# Nanobody substitutions at the surface of an OmpA-like domain

The target was an OmpA-like domain-containing protein from an unclassified member of the Elusimicrobiota, and the sequence used may represent only one of its domains. The binding site was a largely helical surface with adjoining loops. The binder was a nanobody (VHH) of 119 residues, numbered sequentially rather than by an antibody scheme. All structures and changes in binding came from computation, not experiment.

Target sequence: MQKLIVLDDTHFEFDSATLTKEGAKIVIQNIQIPRETPEAKIRIAGYASASGTEEYNQKLSERRAKSVKEILIAGNIAPERLTTIGYGETRPVLFEPMPKHIDSKEARANMRVLFEIIVK

Starting nanobody: EVQLVESGGGVVQPGGSLRLSCAASGSISRLRAMAWYRQAPGKQRELVALILRGGSEVSADSVKGRFTISRVNAKDTVYLQMNSLRPEDTALYYCYMVFGEGDDYSPYWGQGTLVTVSS

Computed backbone of the complex, before any changes:
């Protein structure tokens, strides 16, 4: 089974990779599934809004994914179970086979950090 | 090698306060994170609060800002300030520290200090 946890821009401090208390709480609230299933892998994908430069957004998305990883490690999840990747502003709306009428500019402006818990 | 020693547990009345401390022996130059966990009788061990190297801290909903984790930068010590204690906070409290960088991962647990909240 796979579980998808989504953090949006409001779960990070303004223009930062530092999680707010609410953002970190969401990560912690969902940590029991990987702790109860030690073989589970976790993919952490970061996305940024389109409002900065491509280079800046790439770095921000990477740092945000890493910040989530650090909370999981602090919650006793081994690092070898964790994969991070940053997509910057380059990946539009994730995972939704939405109608082709998706407004990609607005979707990209509100990009989120996405982490996927893959239970096998 | 790191060893963790908790102290500060005890018996306290509801509404009271306690401060737990955890001292680490050995070098903490590679310290990544510190946390407090607790385990009540018949329950699984649960995260209470954590603090990352950069100072970000988080606590569980069950302690709703009543508990504060902190670190003194000049010492190998992490604290848990517990205020407005309730009977459901009764548990064995464990210190947890993790060391390493990147994929290096070295977790350490203390032996626990008992907190009892009763009338």
């Amino acid at each position: 089974m796979q579980k998808l946890i989504v953090l949006d821009d409001t779960h990070f401090e303004f223009d930062s990779a530092t999680l707010t208390k609410e953002g970190a709480k969401i990560v912690i609230q969902n940590i029991q599934i990987p702790r109860e299933t030690p073989e589970a892998k976790i993919r952490i994908a970061g996305y940024a809004s389109a409002s900065g430069t491509e280079e800046y957004n790439q770095k921000l998305s990477e740092r945000r994914a890493k910040s989530v990883k650090e909370i999981l490690i602090a919650g006793n999840i081994a690092p070898e179970r964790l994969t991070t990747i940053g997509y910057g502003e380059t990946r539009p709306v994730l995972f939704e086979p939405m109608p082709k009428h998706i407004d990609s500019k607005e979707a990209r402006a509100n990009m989120r950090v996405l982490f996927e818990i893959i239970v096998k | 090698e790191v060893q963790l020693v908790e102290s500060g547990g005890g018996v306290v009345q509801p509404g009271g306060s306690l401060r737990l401390s955890c001292a680490a022996s050995g070098s903490i130059s590679r310290l990544r994170a510190m946390a407090w966990y607790r385990q009540a009788p018949g329950k699984q061990r649960e995260l209470v609060a954590l603090i990352l190297r950069g100072g970000s801290e988080v606590s569980a909903d069950s302690v709703k800002g009543r508990f504060t984790i902190s670190r003194v930068n000049a010492k190998d010590t992490v604290y848990l300030q517990m205020n407005s204690l309730r009977p459901e906070d009764t548990a064995l409290y464990y210190c947890y520290m993790v060391f390493g960088e990147g994929d290096d991962y070295s977790p350490y647990w203390g032996q626990g200090t008992l907190v009892t909240v009763s009338s």

In the starting model, nanobody residues L47, L50 and V58 lay against target I28, while A33 and L50 touched target A74. Nanobody R32, E57 and D61 formed salt bridges with target E70, K21 and K25, respectively. From CDR3, Y96 and Y105 hydrogen-bonded to target N76, and Y105 also met target I73, A78 and P79. Each mutant was built on, and compared with, the best design at that point, termed the template. All substitutions were in the nanobody.

## CDR2 and the edge of the site

Our calculations indicated that R53Y, in CDR2, favored complex formation with the target. Neither arginine nor tyrosine made a lasting contact there, so direct interactions did not explain the gain. Elsewhere, nanobody Y105 gained packing and a hydrogen bond with target E70, and nanobody Y37 bonded to the backbone of target A74. Y96 and Y105 lost their hydrogen bonds to target N76, and Y105 left target A78. This mutant became the template.

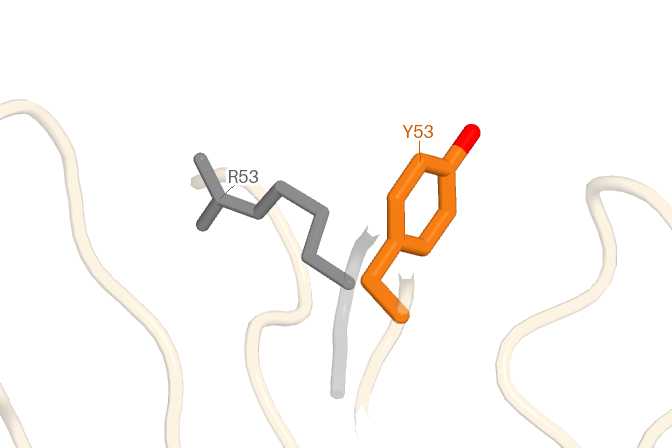
R53Y in close-up, with the old side chain gray, the new one orange and no target residue (blue in these views) near enough to appear. These views use one predicted model apiece and draw its polar contacts as dashes; the discussion ignores those that don't recur across predictions.

The double mutant G54A+D104I was predicted to be affinity-enhancing. In CDR2, A54 touched target T18, which glycine had not, while CDR3 position 104 stayed free of the target with either side chain. Nanobody R32 and L50 gained packing against target E70 and I71, respectively, although the salt bridge from nanobody D61 to target K25 and a contact from nanobody W109 to target N76 were lost. The added methyl group may have filled a small gap beside T18, but neither substitution was tested alone. Both were carried forward.

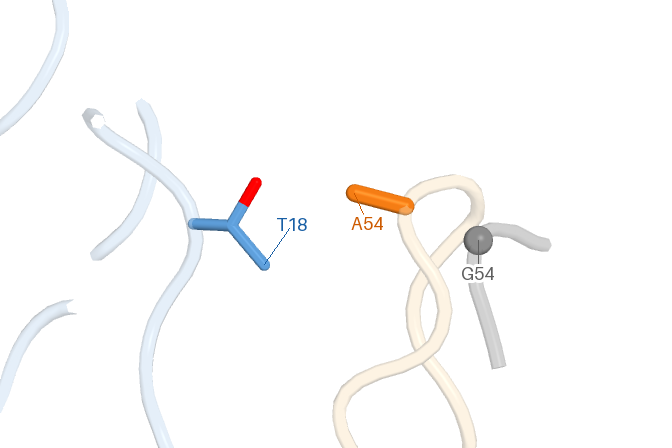
G54A, shown with target T18.

As a variant of the template, S56T was modelled as a stronger binder. Serine and threonine at this CDR2 position both hydrogen-bonded to the backbone of target L19, so no new contact accounted for the improvement. Threonine keeps the hydroxyl and adds a β-branch, which may have steadied the bonding geometry. S56T was incorporated into the template.

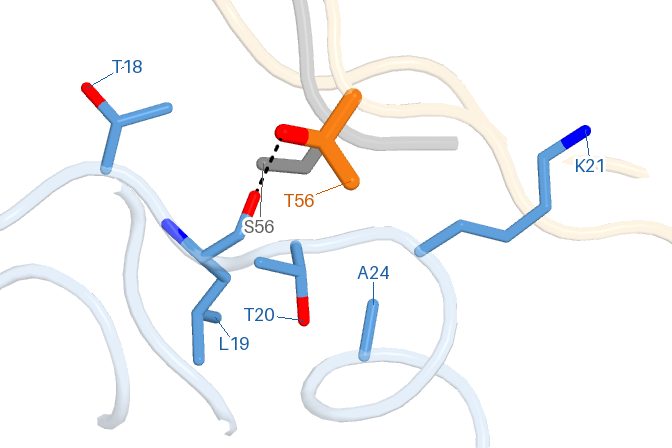
S56T beside target residues T18 to K21 and A24.

## The CDR1 and CDR3 loops

Computed binding was essentially unaltered by S29G. This CDR1 position had no persistent contact with the target as serine or glycine, so removing the side chain apparently cost little. The template was kept.

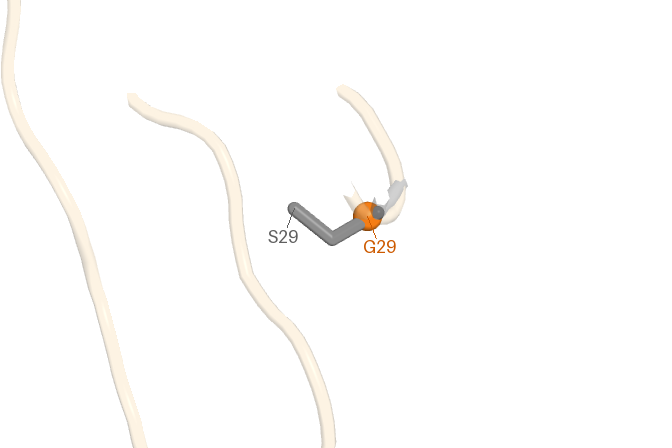
S29G, with no target residue in drawing range.

G102S, in CDR3, was predicted to leave binding about the same. The glycine backbone had hydrogen-bonded to target K66, whereas serine made no stable contact. That bond therefore seemed to contribute little, as is common for exposed hydrogen bonds that compete with water. The substitution was not adopted.

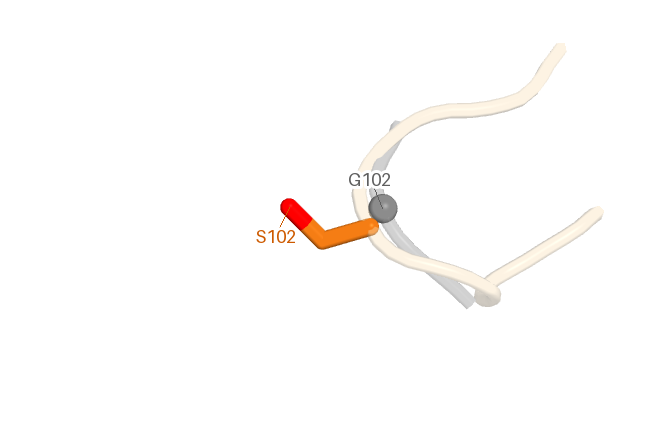
G102S, with no target residue near enough to show.

With I28T+R30I in the nanobody sequence, expected affinity was practically unchanged. The pair made one CDR1 position polar and removed a positive charge from another, but neither position engaged the target before or after. The template stayed as it was.

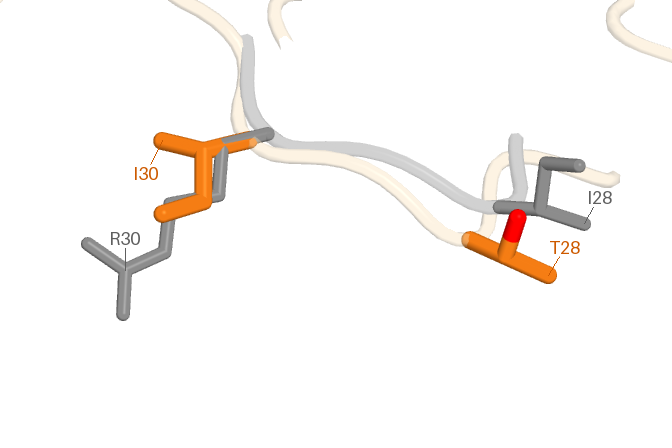
Nanobody substitutions I28T+R30I, with no target residue close enough to draw.

Our calculations indicated that E101R was roughly neutral toward complex formation. Neither side chain at this CDR3 position held on to the target, which probably explained why even a charge reversal was tolerated. It was not carried forward.

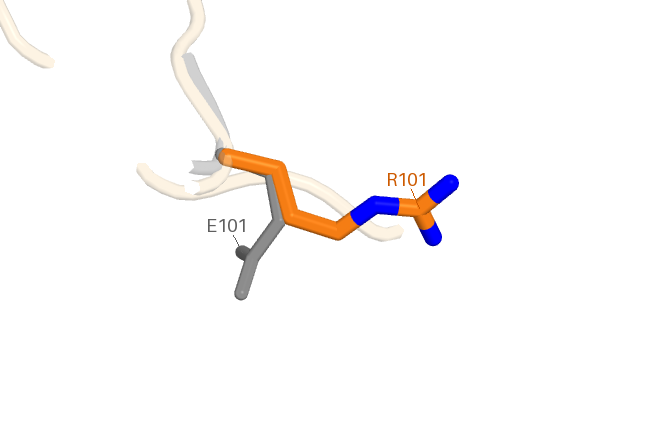
E101R, with no target residue within range.

Y105N was classed as affinity-lowering in the predictions. In the template, this CDR3 tyrosine lay against target K69, E70, I73 and P79 and hydrogen-bonded to E70. Asparagine maintained none of these interactions, although nanobody Y96 gained a contact with target N76. A short amide presumably could not cover the surface spanned by the aromatic ring, and tyrosine was retained.

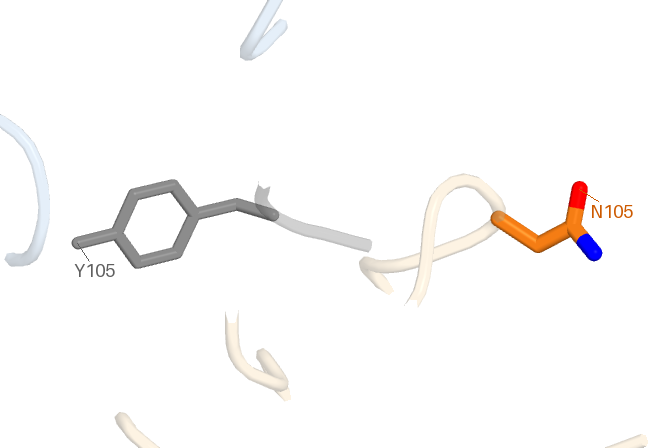
Y105N, with the previous binder superimposed on the new pose and no target residue near enough to draw.

Relative to the template, L31V was modelled as an about equally effective binder. Neither leucine nor the shorter valine at this CDR1 position formed a lasting contact with the target, consistent with the lack of effect. The template was unchanged.

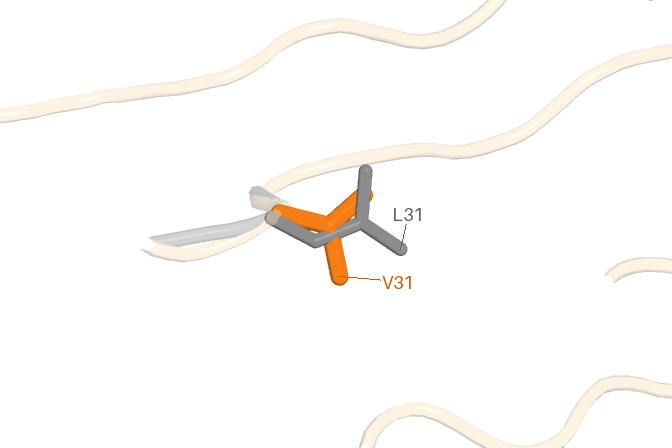
L31V, with no target residue close enough to appear.

## The helical face and its flanking loops

Much weaker binding was computed for L52R. The CDR2 leucine had rested on target I71. Arginine kept that contact, reached target S67 and formed a salt bridge with target E70, and the bridge from nanobody D61 to target K25 returned. However, nanobody L50 lost target I71 and nanobody V58 lost target I28. The new ion pairs apparently did not compensate for the disturbed nonpolar packing and the cost of placing a charge beside it. Leucine was kept.

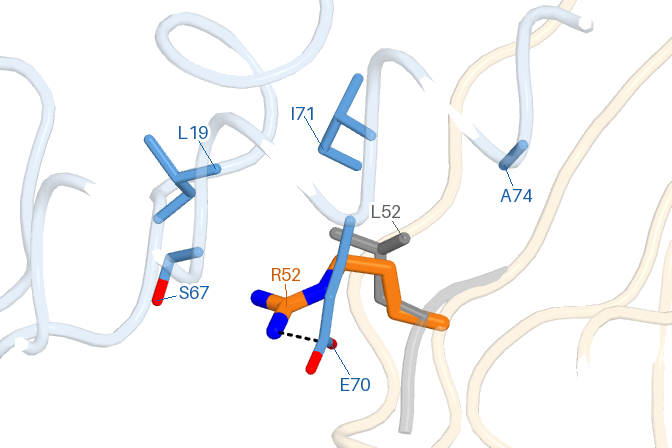
L52R among target L19, S67, E70, I71 and A74.

L50Q was predicted to weaken binding greatly. Leucine at this CDR2 position bridged target I28 and I71, whereas glutamine touched only I28, and nanobody Y96 picked up a contact with target N76. An amide between two isoleucines would probably shed water without finding hydrogen-bonding partners. The mutant was discarded.

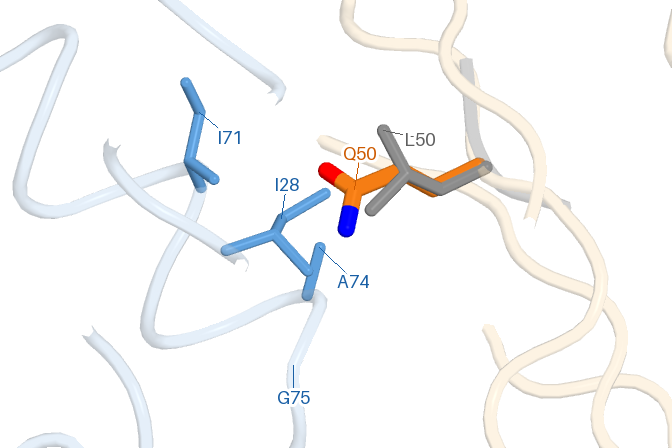
L50Q with target I28, I71, A74 and G75.

Once T56Y was introduced, predicted affinity was far lower. Tyrosine lay against target K21 and A24 but lacked the hydrogen bond to the target L19 backbone. Nanobody R32, L50 and V58 lost packing with target E70, I71 and K25, respectively, while nanobody A33 and W109 gained contacts with target A74 and N76. The large ring may thus have shifted the binder as well as removing a polar anchor. Threonine was retained.

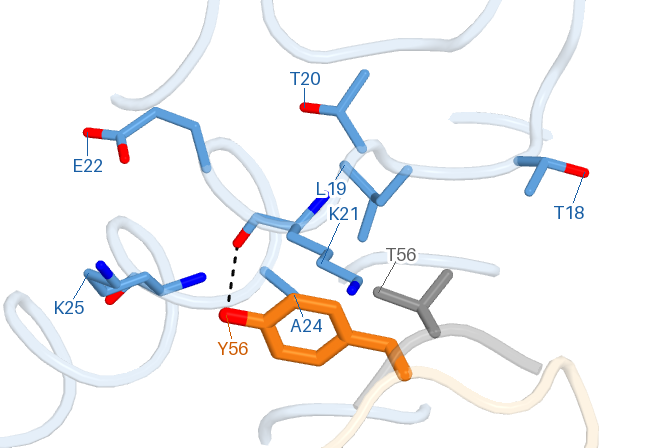
T56Y alongside target residues T18 to E22, A24 and K25.

Our calculations indicated that Y105A strongly disfavored complex formation. Alanine still touched target I73 and P79 but lost K69 and E70, including the hydrogen bond. Nanobody L52, D61 and W109 gained interactions with target E70, K25 and N76, respectively, without rescuing the mutant. The result again pointed to a need for the tyrosine side chain, although the contacts did not explain why alanine fared worse than asparagine. The template was kept.

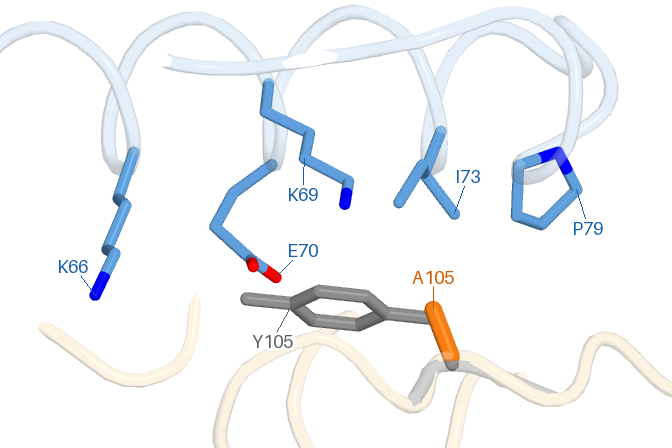
Y105A facing target K66, K69, E70, I73 and P79.

The double mutant L50W+Y96W was predicted to be severely affinity-lowering. In the template, L50 met target I28 and I71, while Y96 in CDR3 touched target A74 and hydrogen-bonded to the backbone of target I73. The mutant could not be placed reliably on the target, so no new contacts could be assigned. Two bulky indoles may have overcrowded the interface, but their effects were not separable. Neither was adopted.

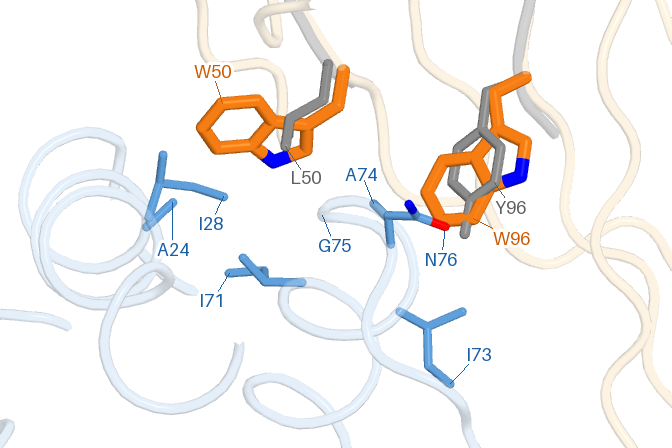
L50W+Y96W with target A24, I28, I71 and I73 to N76.

As a variant of the template, T56L was modelled as a weaker binder. Leucine touched target L19, K21 and A24 but had no hydroxyl to offer the L19 backbone. Nanobody R32, L50 and V58 lost packing with target E70, I71 and I28, while nanobody A33, Y37 and Y96 gained interactions with target A74, G75 and N76. Together with the serine and tyrosine results, this suggested that a compact hydrogen-bonding residue suited position 56 better than added nonpolar surface. Threonine remained in place.

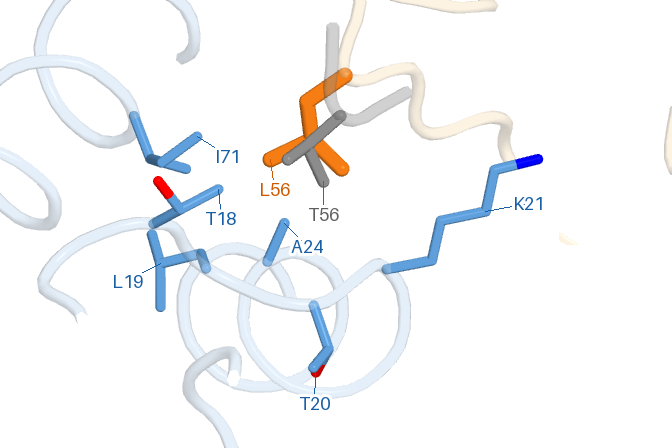
T56L near target residues T18 to K21, A24 and I71.

## CDR1 and the two ends of the site

Virtually unaltered binding was computed for S29G+L31V. Both CDR1 positions remained clear of the target, and the combination was as neutral as each substitution alone. The template was retained.

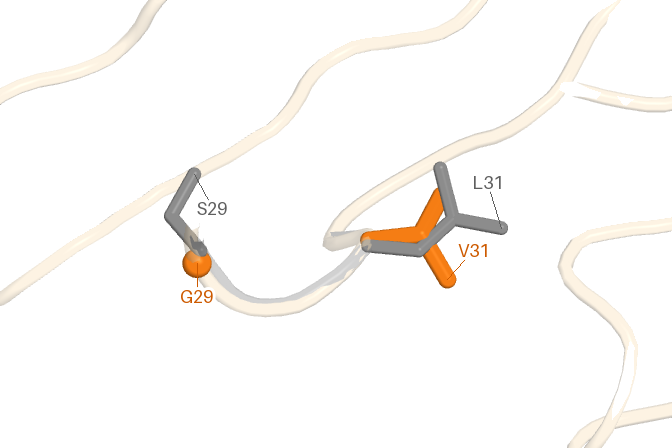
S29G+L31V, with no target residue near enough to draw.

I28T+S29G was predicted to have no appreciable effect on binding. Neither nanobody position made a persistent contact before or after, in keeping with the tolerance seen along this stretch of CDR1. The pair was not carried forward.

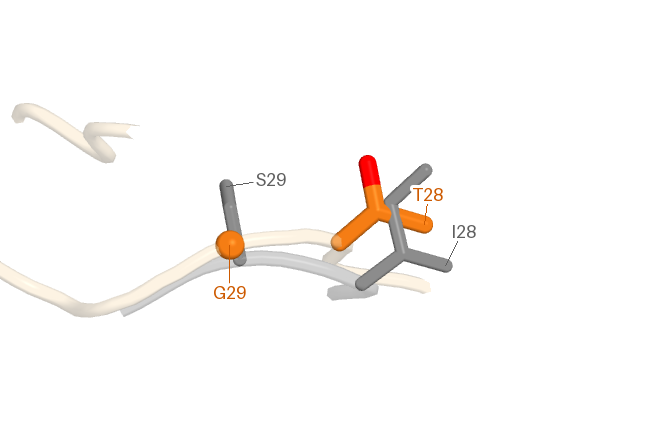
Nanobody substitutions I28T+S29G, with no target residue in range.

With A54I in the sequence, expected affinity was lower. Isoleucine touched target T18, as alanine had, and the salt bridge from nanobody D61 to target K25 reappeared, so the contacts did not account for the decline. A bulky, β-branched side chain may have fitted this part of CDR2 less well. Alanine was kept.

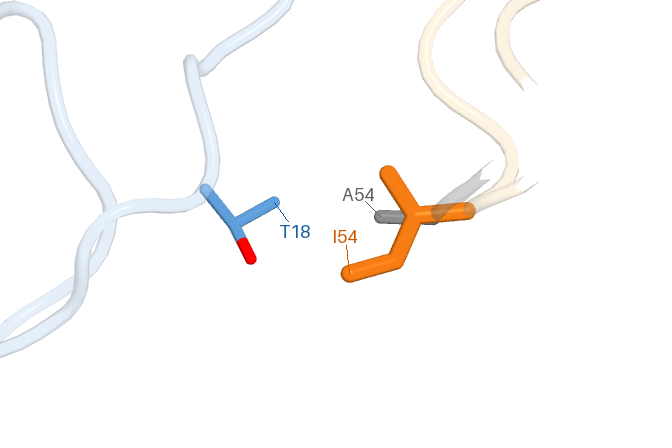
A54I next to target T18.

Our calculations indicated that Y105R disfavored complex formation. Arginine kept none of the tyrosine's contacts with target K69, E70, I73 and P79 and formed no salt bridge with E70, while nanobody Y96 gained a contact with target N76. As with asparagine and alanine, the likely deficit was the loss of a broad, rigid ring and its hydroxyl. The template was unchanged.

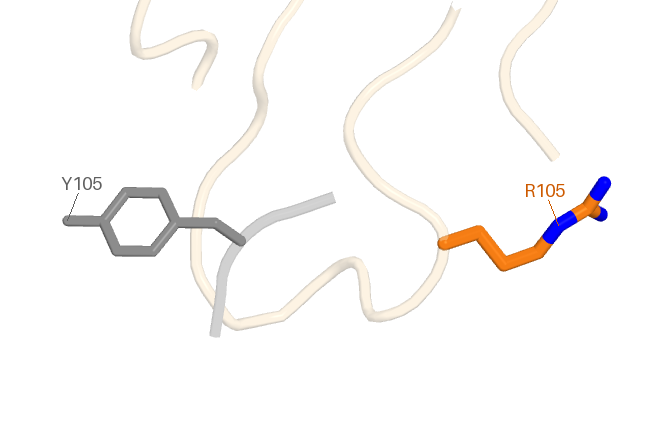
Y105R, with the previous binder overlaid on the new pose and no target residue close enough to show.

## The complete interface

The best design overall was R53Y+G54A+S56T+D104I. It was predicted to bind far more strongly than the starting nanobody, and its interface was modelled with confidence.

Final nanobody: EVQLVESGGGVVQPGGSLRLSCAASGSISRLRAMAWYRQAPGKQRELVALILYAGTEVSADSVKGRFTISRVNAKDTVYLQMNSLRPEDTALYYCYMVFGEGDIYSPYWGQGTLVTVSS

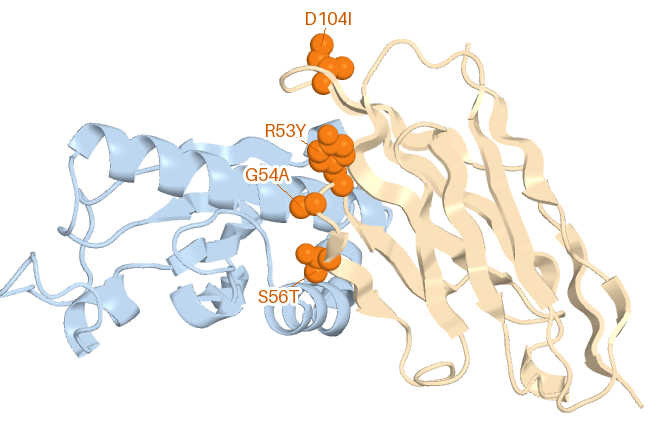
The final complex, with the target pale blue, the nanobody pale orange and the side chains that differ from the start as orange spheres.

The predictions favored medium-sized nonpolar side chains, here nanobody L50 and L52, over target I28 and I71. They also favored tyrosine at nanobody position 105, spanning target K69, E70, I73 and P79, and a small hydroxyl-bearing residue at 56, preferably threonine, bonded to the target L19 backbone. Alanine was preferred to isoleucine at 54, beside target T18. Y53 and I104 belonged to the best design without contacting the target, and only Y53 showed a benefit in isolation.

Further modelled support came from nanobody L47 and V58 against target I28, Y37 and Y96 at the backbone of target A74 and I73, and salt bridges from R32 and E57 to target E70 and K21, although none was tested individually. Nanobody positions 28 to 31, 101 and 102 tolerated the substitutions tried. The predictions argued against polar or charged residues at 50 and 52, large side chains at 54 and 56, paired tryptophans at 50 and 96, and replacing Y105, even when such changes added contacts or salt bridges.